The target was a DUF6916 domain-containing protein from Clostridium.

Target sequence, possibly one domain of the protein: MLGAFTNKTFSVGDIFKVSDDEENFFEIVLVKVSEGKYKMSNAKRDPFTLIFKRKKDIFINQGTYKIEQEKVGIFHIFMTPMLPLDGDQEAYYYQACFS

Starting nanobody (both chains are numbered sequentially): QVQLQESGGGLVQAGDSLRLSCTTSGSTSRISVVGWFRQAPGEEREFGASIDGLGYAKYADSVKGRFTISRDNAKNTVYLQMNSLKAEDTAVYYCAAIPQGKRWTEENFAYWGQGTQVTVSS

Co-folded model of the target and the binder:
């Protein structure tokens, strides 16, 4: 687990290569980093959420996926499909929460 | 393994409505898009409609406005509501699905049901 990640580890525009158990690959783009308004007392890391965007050609269910990312290498994250930002009906959006 | 089972076909009159059901079972987390295709006698199978896990639908032009695809995730069931049926809608209707992580193309529908007959008499 890459528990060292923070809301500063990644930047909007960063490319994440997602793969499944069948070695199928596609890319998603980080479009938003959201952080919690309130920090939990004594927490070592402020909670944050990464929001990703992909054109509507590949839909994936919620689940844990292998990620290859240039800055940090390979890790696994749980992602969930979400409603589009700003009503953008032309894309799929996914979120990953870190706490 | 994924299984798809269609139901709800039958004989109706032109102008009638009919609702088809497709129940999915087995490893349902391995499918991302469920759709309906149809094949008239002597014709190639053609795309009708599809729906993804968030409920976004696509329709072929020939059925747009008359057919509505929907899903009930609690029942693992996808519905095709067919209104204002015409004789040209007579076909075997197949439920099909795209494996998770695959691009939406007609060629990537890899799981198929056995089909249900819809006959529209004029």
């Amino acid at each position: 687990m890459l528990g060292a990640f923070t809301n500063k580890t990644f930047s909007v525009g960063d490319i994440f290569k997602v793969s499944d158990d069948e070695e199928n690959f596609f890319e998603i783009v980080l479009v938003k980093v959201s952080e919690g308004k309130y920090k939990m007392s004594n927490a070592k890391r402020d909670p944050f959420t990464l929001i990703f965007k992909r054109k509507k050609d590949i839909f994936i269910n919620q689940g844990t996926y292998k990620i290859e990312q240039e800055k940090v290498g390979i890790f696994h994250i749980f992602m969930t499909p979400m409603l589009p930002l700003d009503g953008d009906q032309e894309a799929y959006y996914y979120q990953a929460c870190f706490s | 393994q994924v299984q798809l089972q269609e139901s709800g076909g039958g004989l109706v009159q032109a102008g009638d409505s009919l609702r088809l059901s497709c129940t999915t079972s087995g490893s349902t987390s391995r499918i991302s898009v469920v759709g309906w295709f149809r094949q008239a006698p002597g014709e190639e199978r053609e795309f009708g409609a599809s729906i993804d896990g968030l409920g976004y639908a696509k329709y072929a032009d020939s059925v747009k406005g008359r057919f509505t695809i929907s899903r009930d995730n609690a029942k693992n069931t996808v519905y095709l509501q067919m209104n204002s049926l015409k004789a040209e809608d007579t076909a075997v209707y197949y439920c099909a699905a795209i494996p998770q992580g695959k691009r939406w193309t007609e060629e990537n529908f890899a799981y198929w049901g056995q089909g249900t007959q819809v006959t529209v008499s004029s």

All structures and outcomes here were computed, and none has been checked by experiment.

## Trial 1: position 103

Changing R to K at position 103, in the nanobody's CDR3, left the rank about level with the parent (the best design so far, here the starting one). R103 had formed a salt bridge with target D57 and packed against it, but also lay near the positive charges of target R54 and K55. K103 rested against target I58 instead. Losing an attraction together with nearby repulsion may have evened out. The change was not kept.

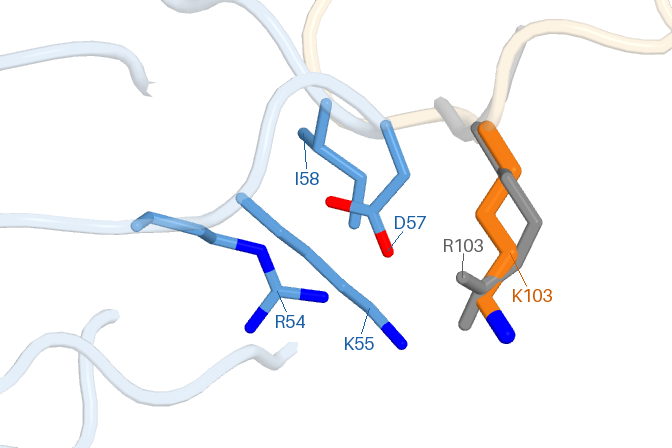
R to K at position 103 near target R54, K55, D57 and I58, with the old side chain gray, the new one orange and target residues blue, as in all close-ups. Only one of the repeated predictions is pictured each time, with dashes for its possible hydrogen bonds; the text follows the consensus of the predictions, so the two can differ.

## Trial 2: positions 31 and 32

Two CDR1 changes, I to L at position 31 and S to Y at position 32, ranked far worse and were dropped. In the parent, the backbone of I31 hydrogen-bonded to target N61, and S32 lay against target F59. The variant could not be placed reliably on the target, and this trial alone could not separate the two changes.

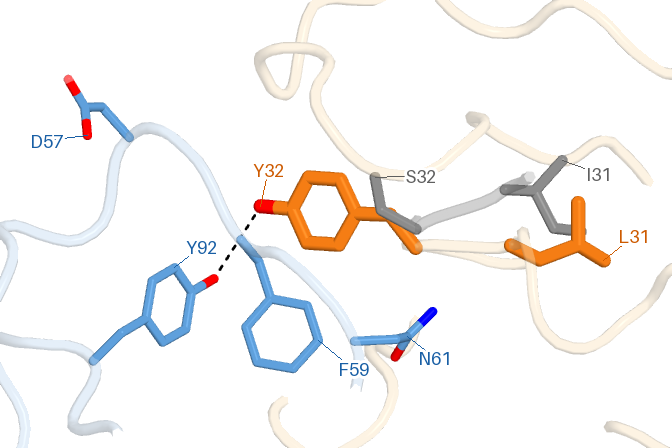
I to L at position 31 and S to Y at position 32, with target D57, F59, N61 and Y92.

## Trial 3: positions 102 and 103

With K to N at position 102 and R to W at position 103, predicted affinity was lower. The pair removed two positive charges from CDR3, where K102 had hydrogen-bonded to target N24 and R103 had paired with target D57. No trustworthy complex emerged to show what replaced those contacts, and the parent stayed.

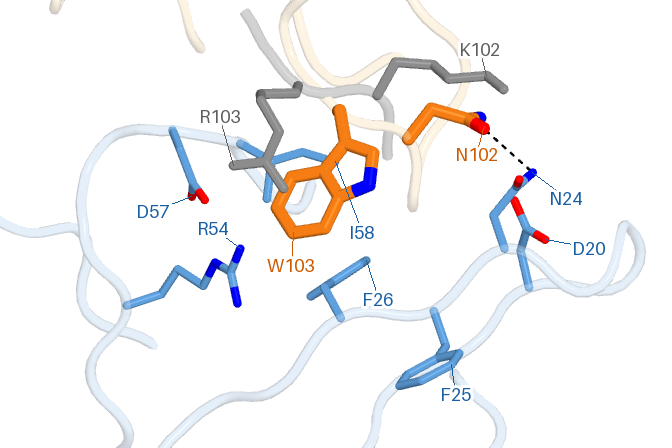
K to N at position 102 and R to W at position 103, near target D20, N24, R54 and D57.

## Trial 4: positions 56 and 103

Y to I at position 56, in CDR2, combined with R to E at position 103, ranked far below the parent and was discarded. Nanobody Y56 had packed against target K56. A glutamate at 103 might have suited target R54 and K55, but could also have been repelled by target D57. The binding geometry was too uncertain to test that idea or to single out either change.

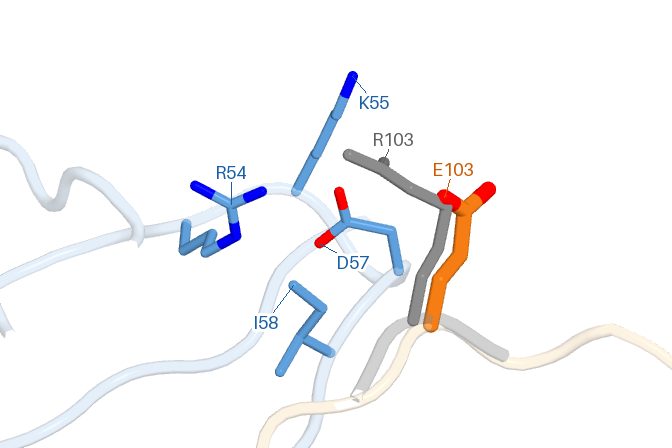
R to E at position 103, with target R54, K55, D57 and I58.

## Trial 5: position 32

On its own, S to Y at position 32 gave a much lower predicted affinity and was rejected. Again the model settled on no dependable arrangement, so this change was enough to account for trial 2. The small serine sat directly against target F59, and a tyrosine ring probably could not be accommodated in the same way.

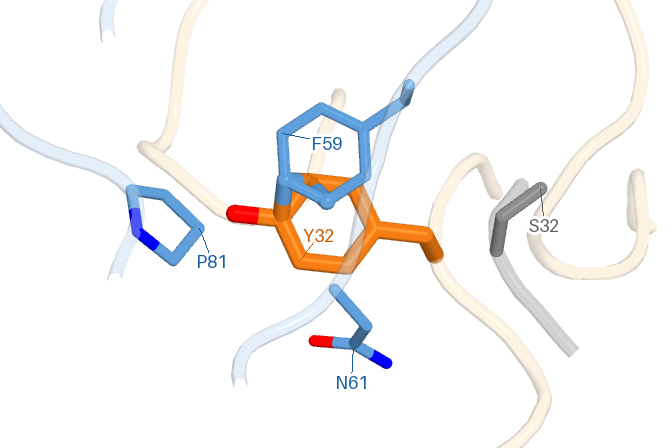
S to Y at position 32, with target F59, N61 and P81.

## Trial 6: position 101

G to F at position 101, in CDR3, ranked far better, and this design became the parent. The glycine had only grazed the target. The phenylalanine packed against target V18, S19, D20, N24, F26, I60 and Y65, apparently filling a partly hydrophobic pocket that had been left vacant. Burying a ring among aliphatic and aromatic side chains was the likely source of the gain. Nanobody R103 also picked up packing with target I58 and was no longer close to target K55.

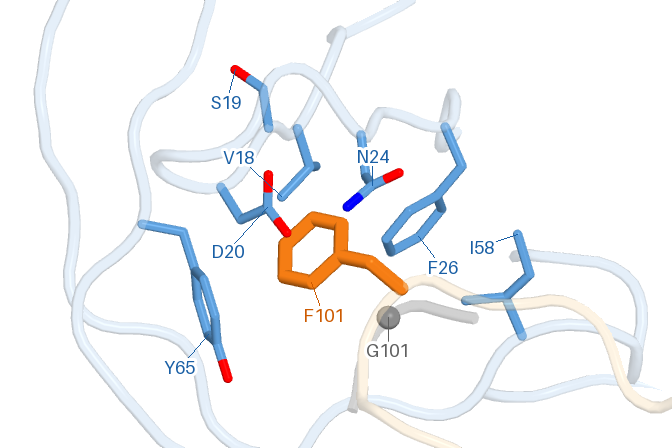
G to F at position 101, among target V18, S19, D20, N24, F26 and Y65.

## Trial 7: position 52

Predicted affinity fell sharply with D to K at position 52, in CDR2, and the change was not kept. Like the aspartate, the lysine packed against target F59 and Y92 and hydrogen-bonded to Y92. Nanobody L54 and Y56 gained contacts, but in CDR1, S29 lost its backbone hydrogen bond to target N61 and S32 came off target F59. The longer, oppositely charged side chain may have disturbed how the loops sat together.

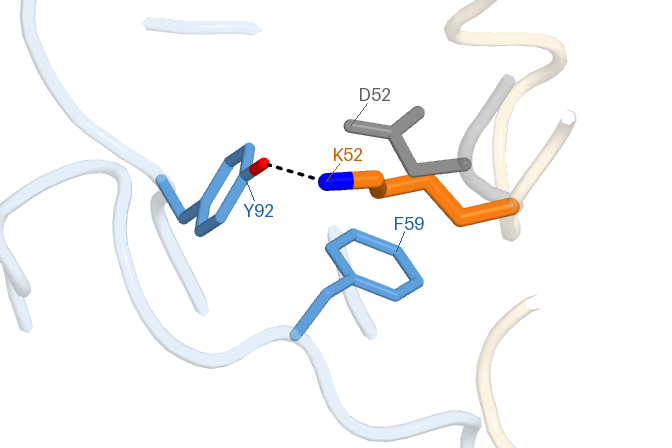
D to K at position 52, beside target F59 and Y92.

## Trial 8: positions 28 and 31

T to F at position 28 together with I to L at position 31 made little difference to the rank, so the parent was retained. Residue 28 only brushed target N61 in either form. L31 kept the hydrogen bond to N61, as might be expected of a bond made through the backbone. Nearby, nanobody S32 traded its packing on target F59 for a hydrogen bond to that residue's backbone.

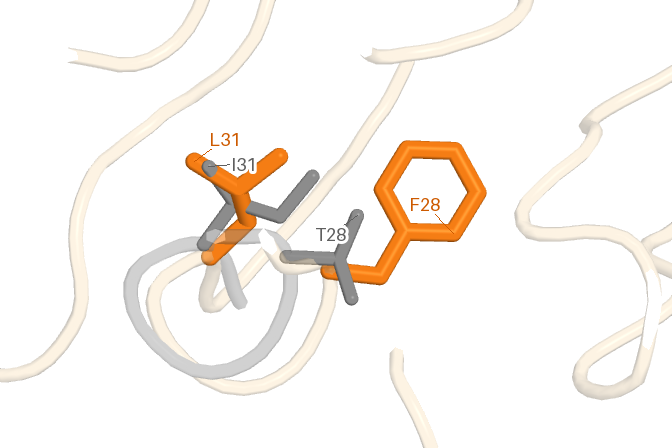
T to F at position 28 and I to L at position 31, with no target residue close enough to draw.

## Trial 9: positions 52 and 103

The design carrying D to Y at position 52 and R to Q at position 103 ranked much worse and was set aside. Y52 still lay against target F59 and Y92 but lacked the hydrogen bond to Y92. Q103 packed against target I58, as the arginine had, but carried no charge. Either change could have contributed.

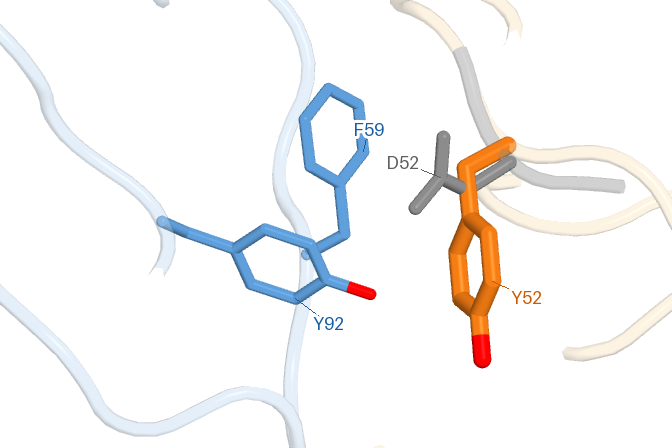
D to Y at position 52, beside target F59 and Y92.

## Trial 10: position 52

D to W at position 52 lowered predicted affinity greatly and was dropped. The tryptophan preserved the packing with target F59 and Y92 and the hydrogen bond to Y92. Nanobody L54 left target F59 and met target M82, while nanobody Y56 reached target Y92. These shifts did not clearly explain so large a loss. Taken with the lysine and tyrosine variants, the result suggested that aspartate's shortness or charge mattered beyond its hydrogen bond.

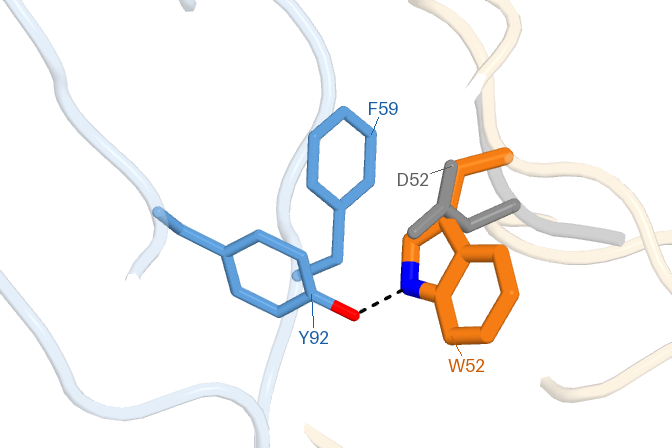
D to W at position 52, beside target F59 and Y92.

## Trial 11: position 102

After K to T at position 102, predicted affinity was essentially unchanged. The lysine's hydrogen bond to target N24 disappeared, and the threonine made only glancing contact with target D57 and I58. That bond therefore seemed to contribute little, as is common for a flexible surface lysine. The parent kept K102.

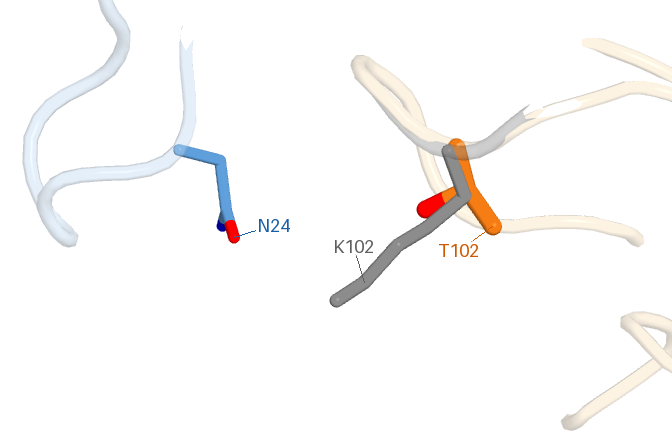
K to T at position 102, with target N24.

## Trial 12: position 32

S to W at position 32 ranked worse and was not carried forward. Where the serine had met only target F59, the tryptophan also reached target D57, I58 and Y92. Nanobody L54 gained target Y92 but lost target P81, nanobody D52 lost target F59, and nanobody Q100 lost its hydrogen bond to target Y65. The large ring appeared to win its contacts at the expense of its neighbours.

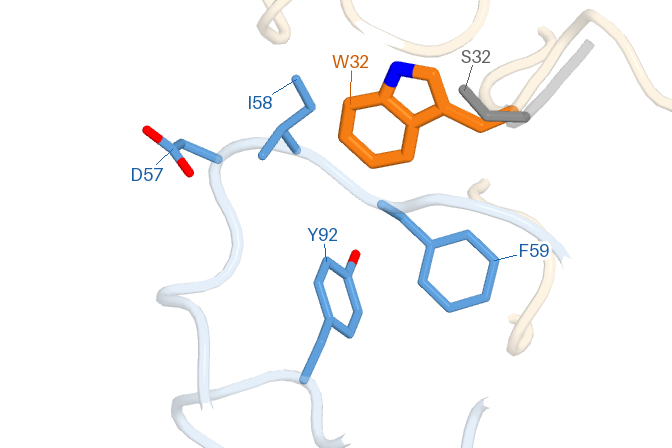
S to W at position 32, with target D57, I58, F59 and Y92.

## Trial 13: position 32

With S to R at position 32, predicted affinity was far lower, and the parent stood. No credible placement was found to compare with the serine's contact on target F59. Tyrosine, tryptophan and arginine had all fared worse, which pointed to a preference for a small residue here. Size did not explain everything, since the bulky tryptophan had cost least.

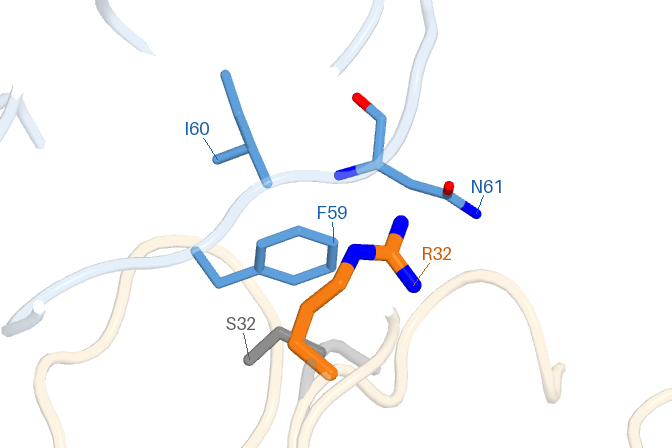
S to R at position 32, near target F59, I60 and N61.

## Trial 14: positions 101 and 104

F to S at position 101, paired with W to R at position 104, ranked far worse and was rejected. S101 hydrogen-bonded to target D20 and touched target F26 but gave up the rest of the ring's packing. R104 retained the backbone-to-backbone hydrogen bond with target D57 and added a hydrogen bond to target Y92, while nanobody Q100 stopped packing against target N61. Emptying the pocket was a plausible cause, though the loss of the tryptophan could also have mattered.

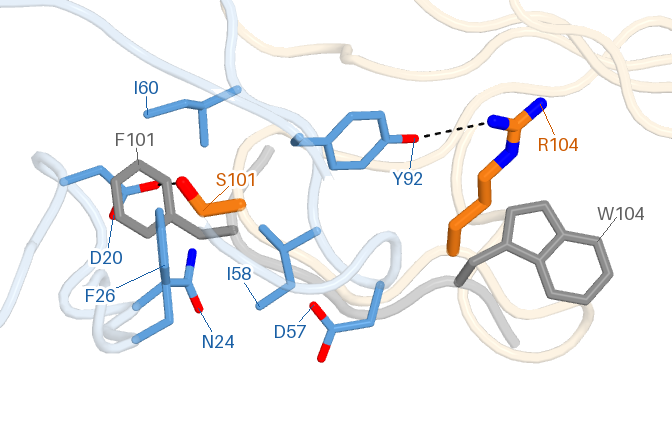
F to S at position 101 and W to R at position 104, with target D20, F26, D57 and Y92.

## Trial 15: positions 32 and 101

Combining S to I at position 32 with F to L at position 101 cut predicted affinity steeply, and neither change was kept. One put a branched side chain where serine had met target F59, and the other took away the aromatic ring beside target F26 and Y65. The complex was too uncertain to read, so leucine's own suitability for the pocket remained unknown.

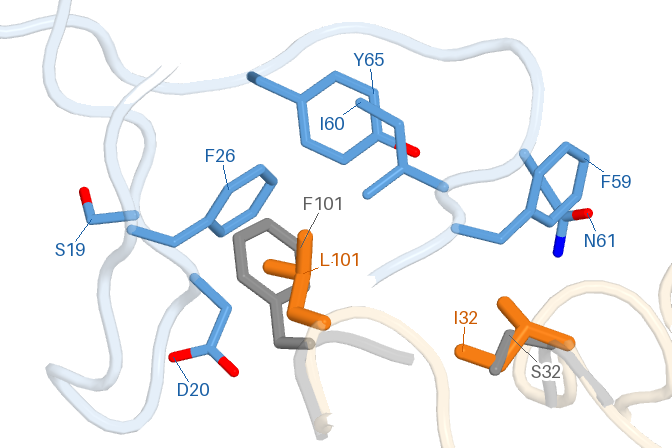
S to I at position 32 and F to L at position 101, near target F26, F59, I60 and Y65.

## Trial 16: positions 53 and 54

G to P at position 53 and L to M at position 54, both in CDR2, gave a higher predicted affinity and were carried forward as the new parent. The glycine had scarcely reached target F59, whereas the proline packed against it. M54 kept the leucine's contact with F59 but not the one with target P81. Nanobody D52 no longer packed on target F59, nor nanobody Q100 on target N61, and nanobody R103 was again near target K55. Proline sits well against aromatic rings and may have stiffened the loop, but neither change was tried alone.

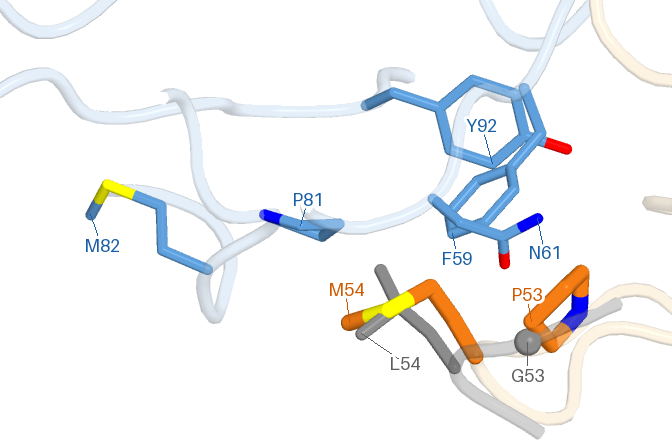
G to P at position 53 and L to M at position 54, with target F59, P81, M82 and Y92.

## Trial 17: positions 101 and 102

F to S at position 101 with K to H at position 102 ranked far below the new parent and was discarded. A backbone-to-backbone hydrogen bond with target F59 replaced the ring's extensive packing, and H102 merely skimmed the target, without the lysine's bond to target N24. Nanobody Q100 also lost its packing on target I60 and a hydrogen bond to target N61. Since position 102 had tolerated threonine, the missing ring was the likelier cause, although it was not isolated.

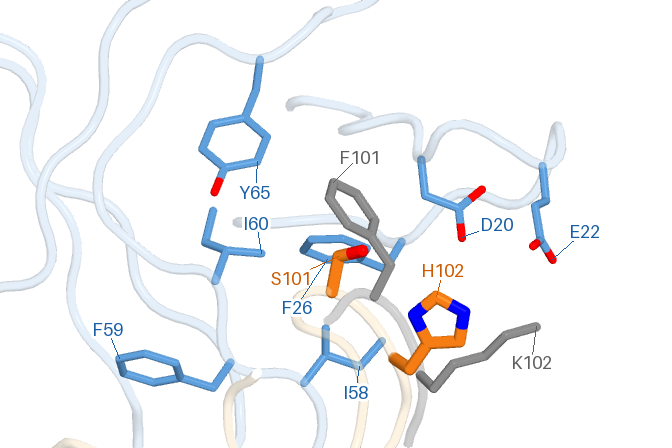
F to S at position 101 and K to H at position 102, near target D20, E22, F26 and F59.

## Trial 18: position 28

T to L at position 28 ranked about the same, leaving the parent in place. Both residues had only marginal contact with target N61. As with phenylalanine earlier, a hydrophobic side chain at this edge of CDR1 seemed to find nothing to pack against.

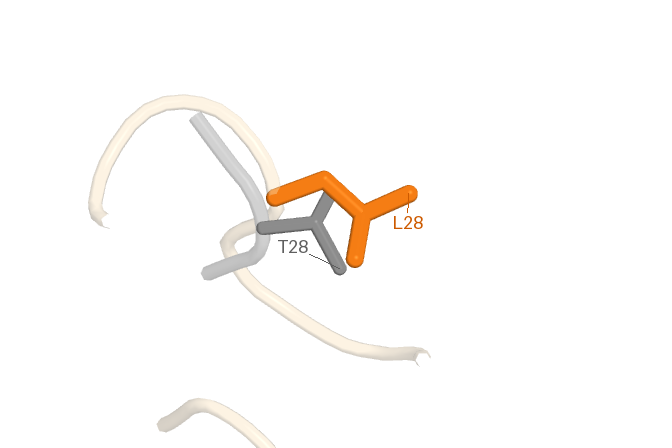
T to L at position 28, with no target residue near enough to draw.

## Trial 19: position 101

Predicted affinity was much lower with F to Y at position 101, and the phenylalanine was retained. The tyrosine kept most of the pocket contacts and added a hydrogen bond to the backbone of target S19, but no longer packed against target I60. The extra hydroxyl may have displaced the ring or been costly to bury, though the contacts alone hardly accounted for the size of the drop.

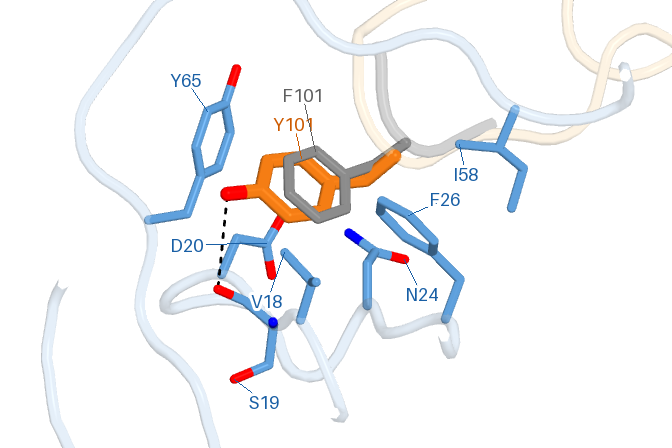
F to Y at position 101, among target V18, S19, D20, N24, F26 and Y65.

## The best design and what the target wants

The best design came from trial 16 and ranked far better than the start, with a confidently modelled interface. It carried G to P at position 53, L to M at position 54 and G to F at position 101.

Final sequence: QVQLQESGGGLVQAGDSLRLSCTTSGSTSRISVVGWFRQAPGEEREFGASIDPMGYAKYADSVKGRFTISRDNAKNTVYLQMNSLKAEDTAVYYCAAIPQFKRWTEENFAYWGQGTQVTVSS

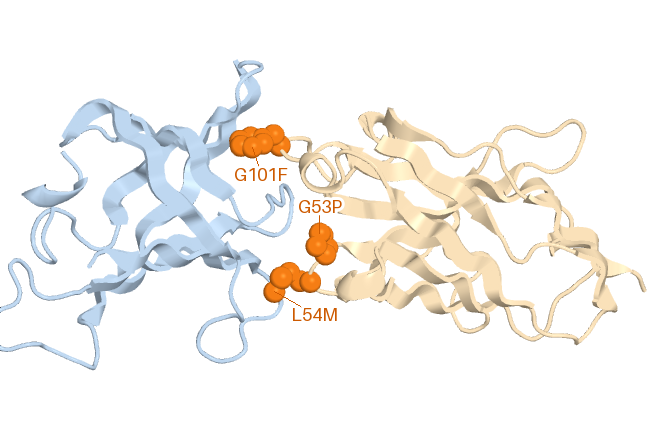
The whole final complex, with the target pale blue, the nanobody pale orange and the side chains that differ from the start as orange spheres.

Above all, the predictions favored phenylalanine at nanobody position 101, in the pocket around target V18, F26, I60 and Y65. Glycine and even tyrosine ranked far lower, as did paired changes that included serine or leucine.

Around target F59, they favored a small serine at nanobody position 32 and the P53 and M54 pair, with aspartate at nanobody position 52 hydrogen-bonding to target Y92. Larger residues at 32 or 52 were best avoided, even when they added contacts.

The modelled interface also held target N61 through nanobody Q100 and the backbones of nanobody S29 and I31, and target D57 through nanobody R103 and the backbone of nanobody W104. Nanobody R30, never varied, formed a salt bridge with target E22. Arginine and lysine served about equally at 103, while other residues there appeared only in pairs that ranked worse. Nanobody positions 28, 31 and 102 tolerated some substitutions, but none brought a predicted gain.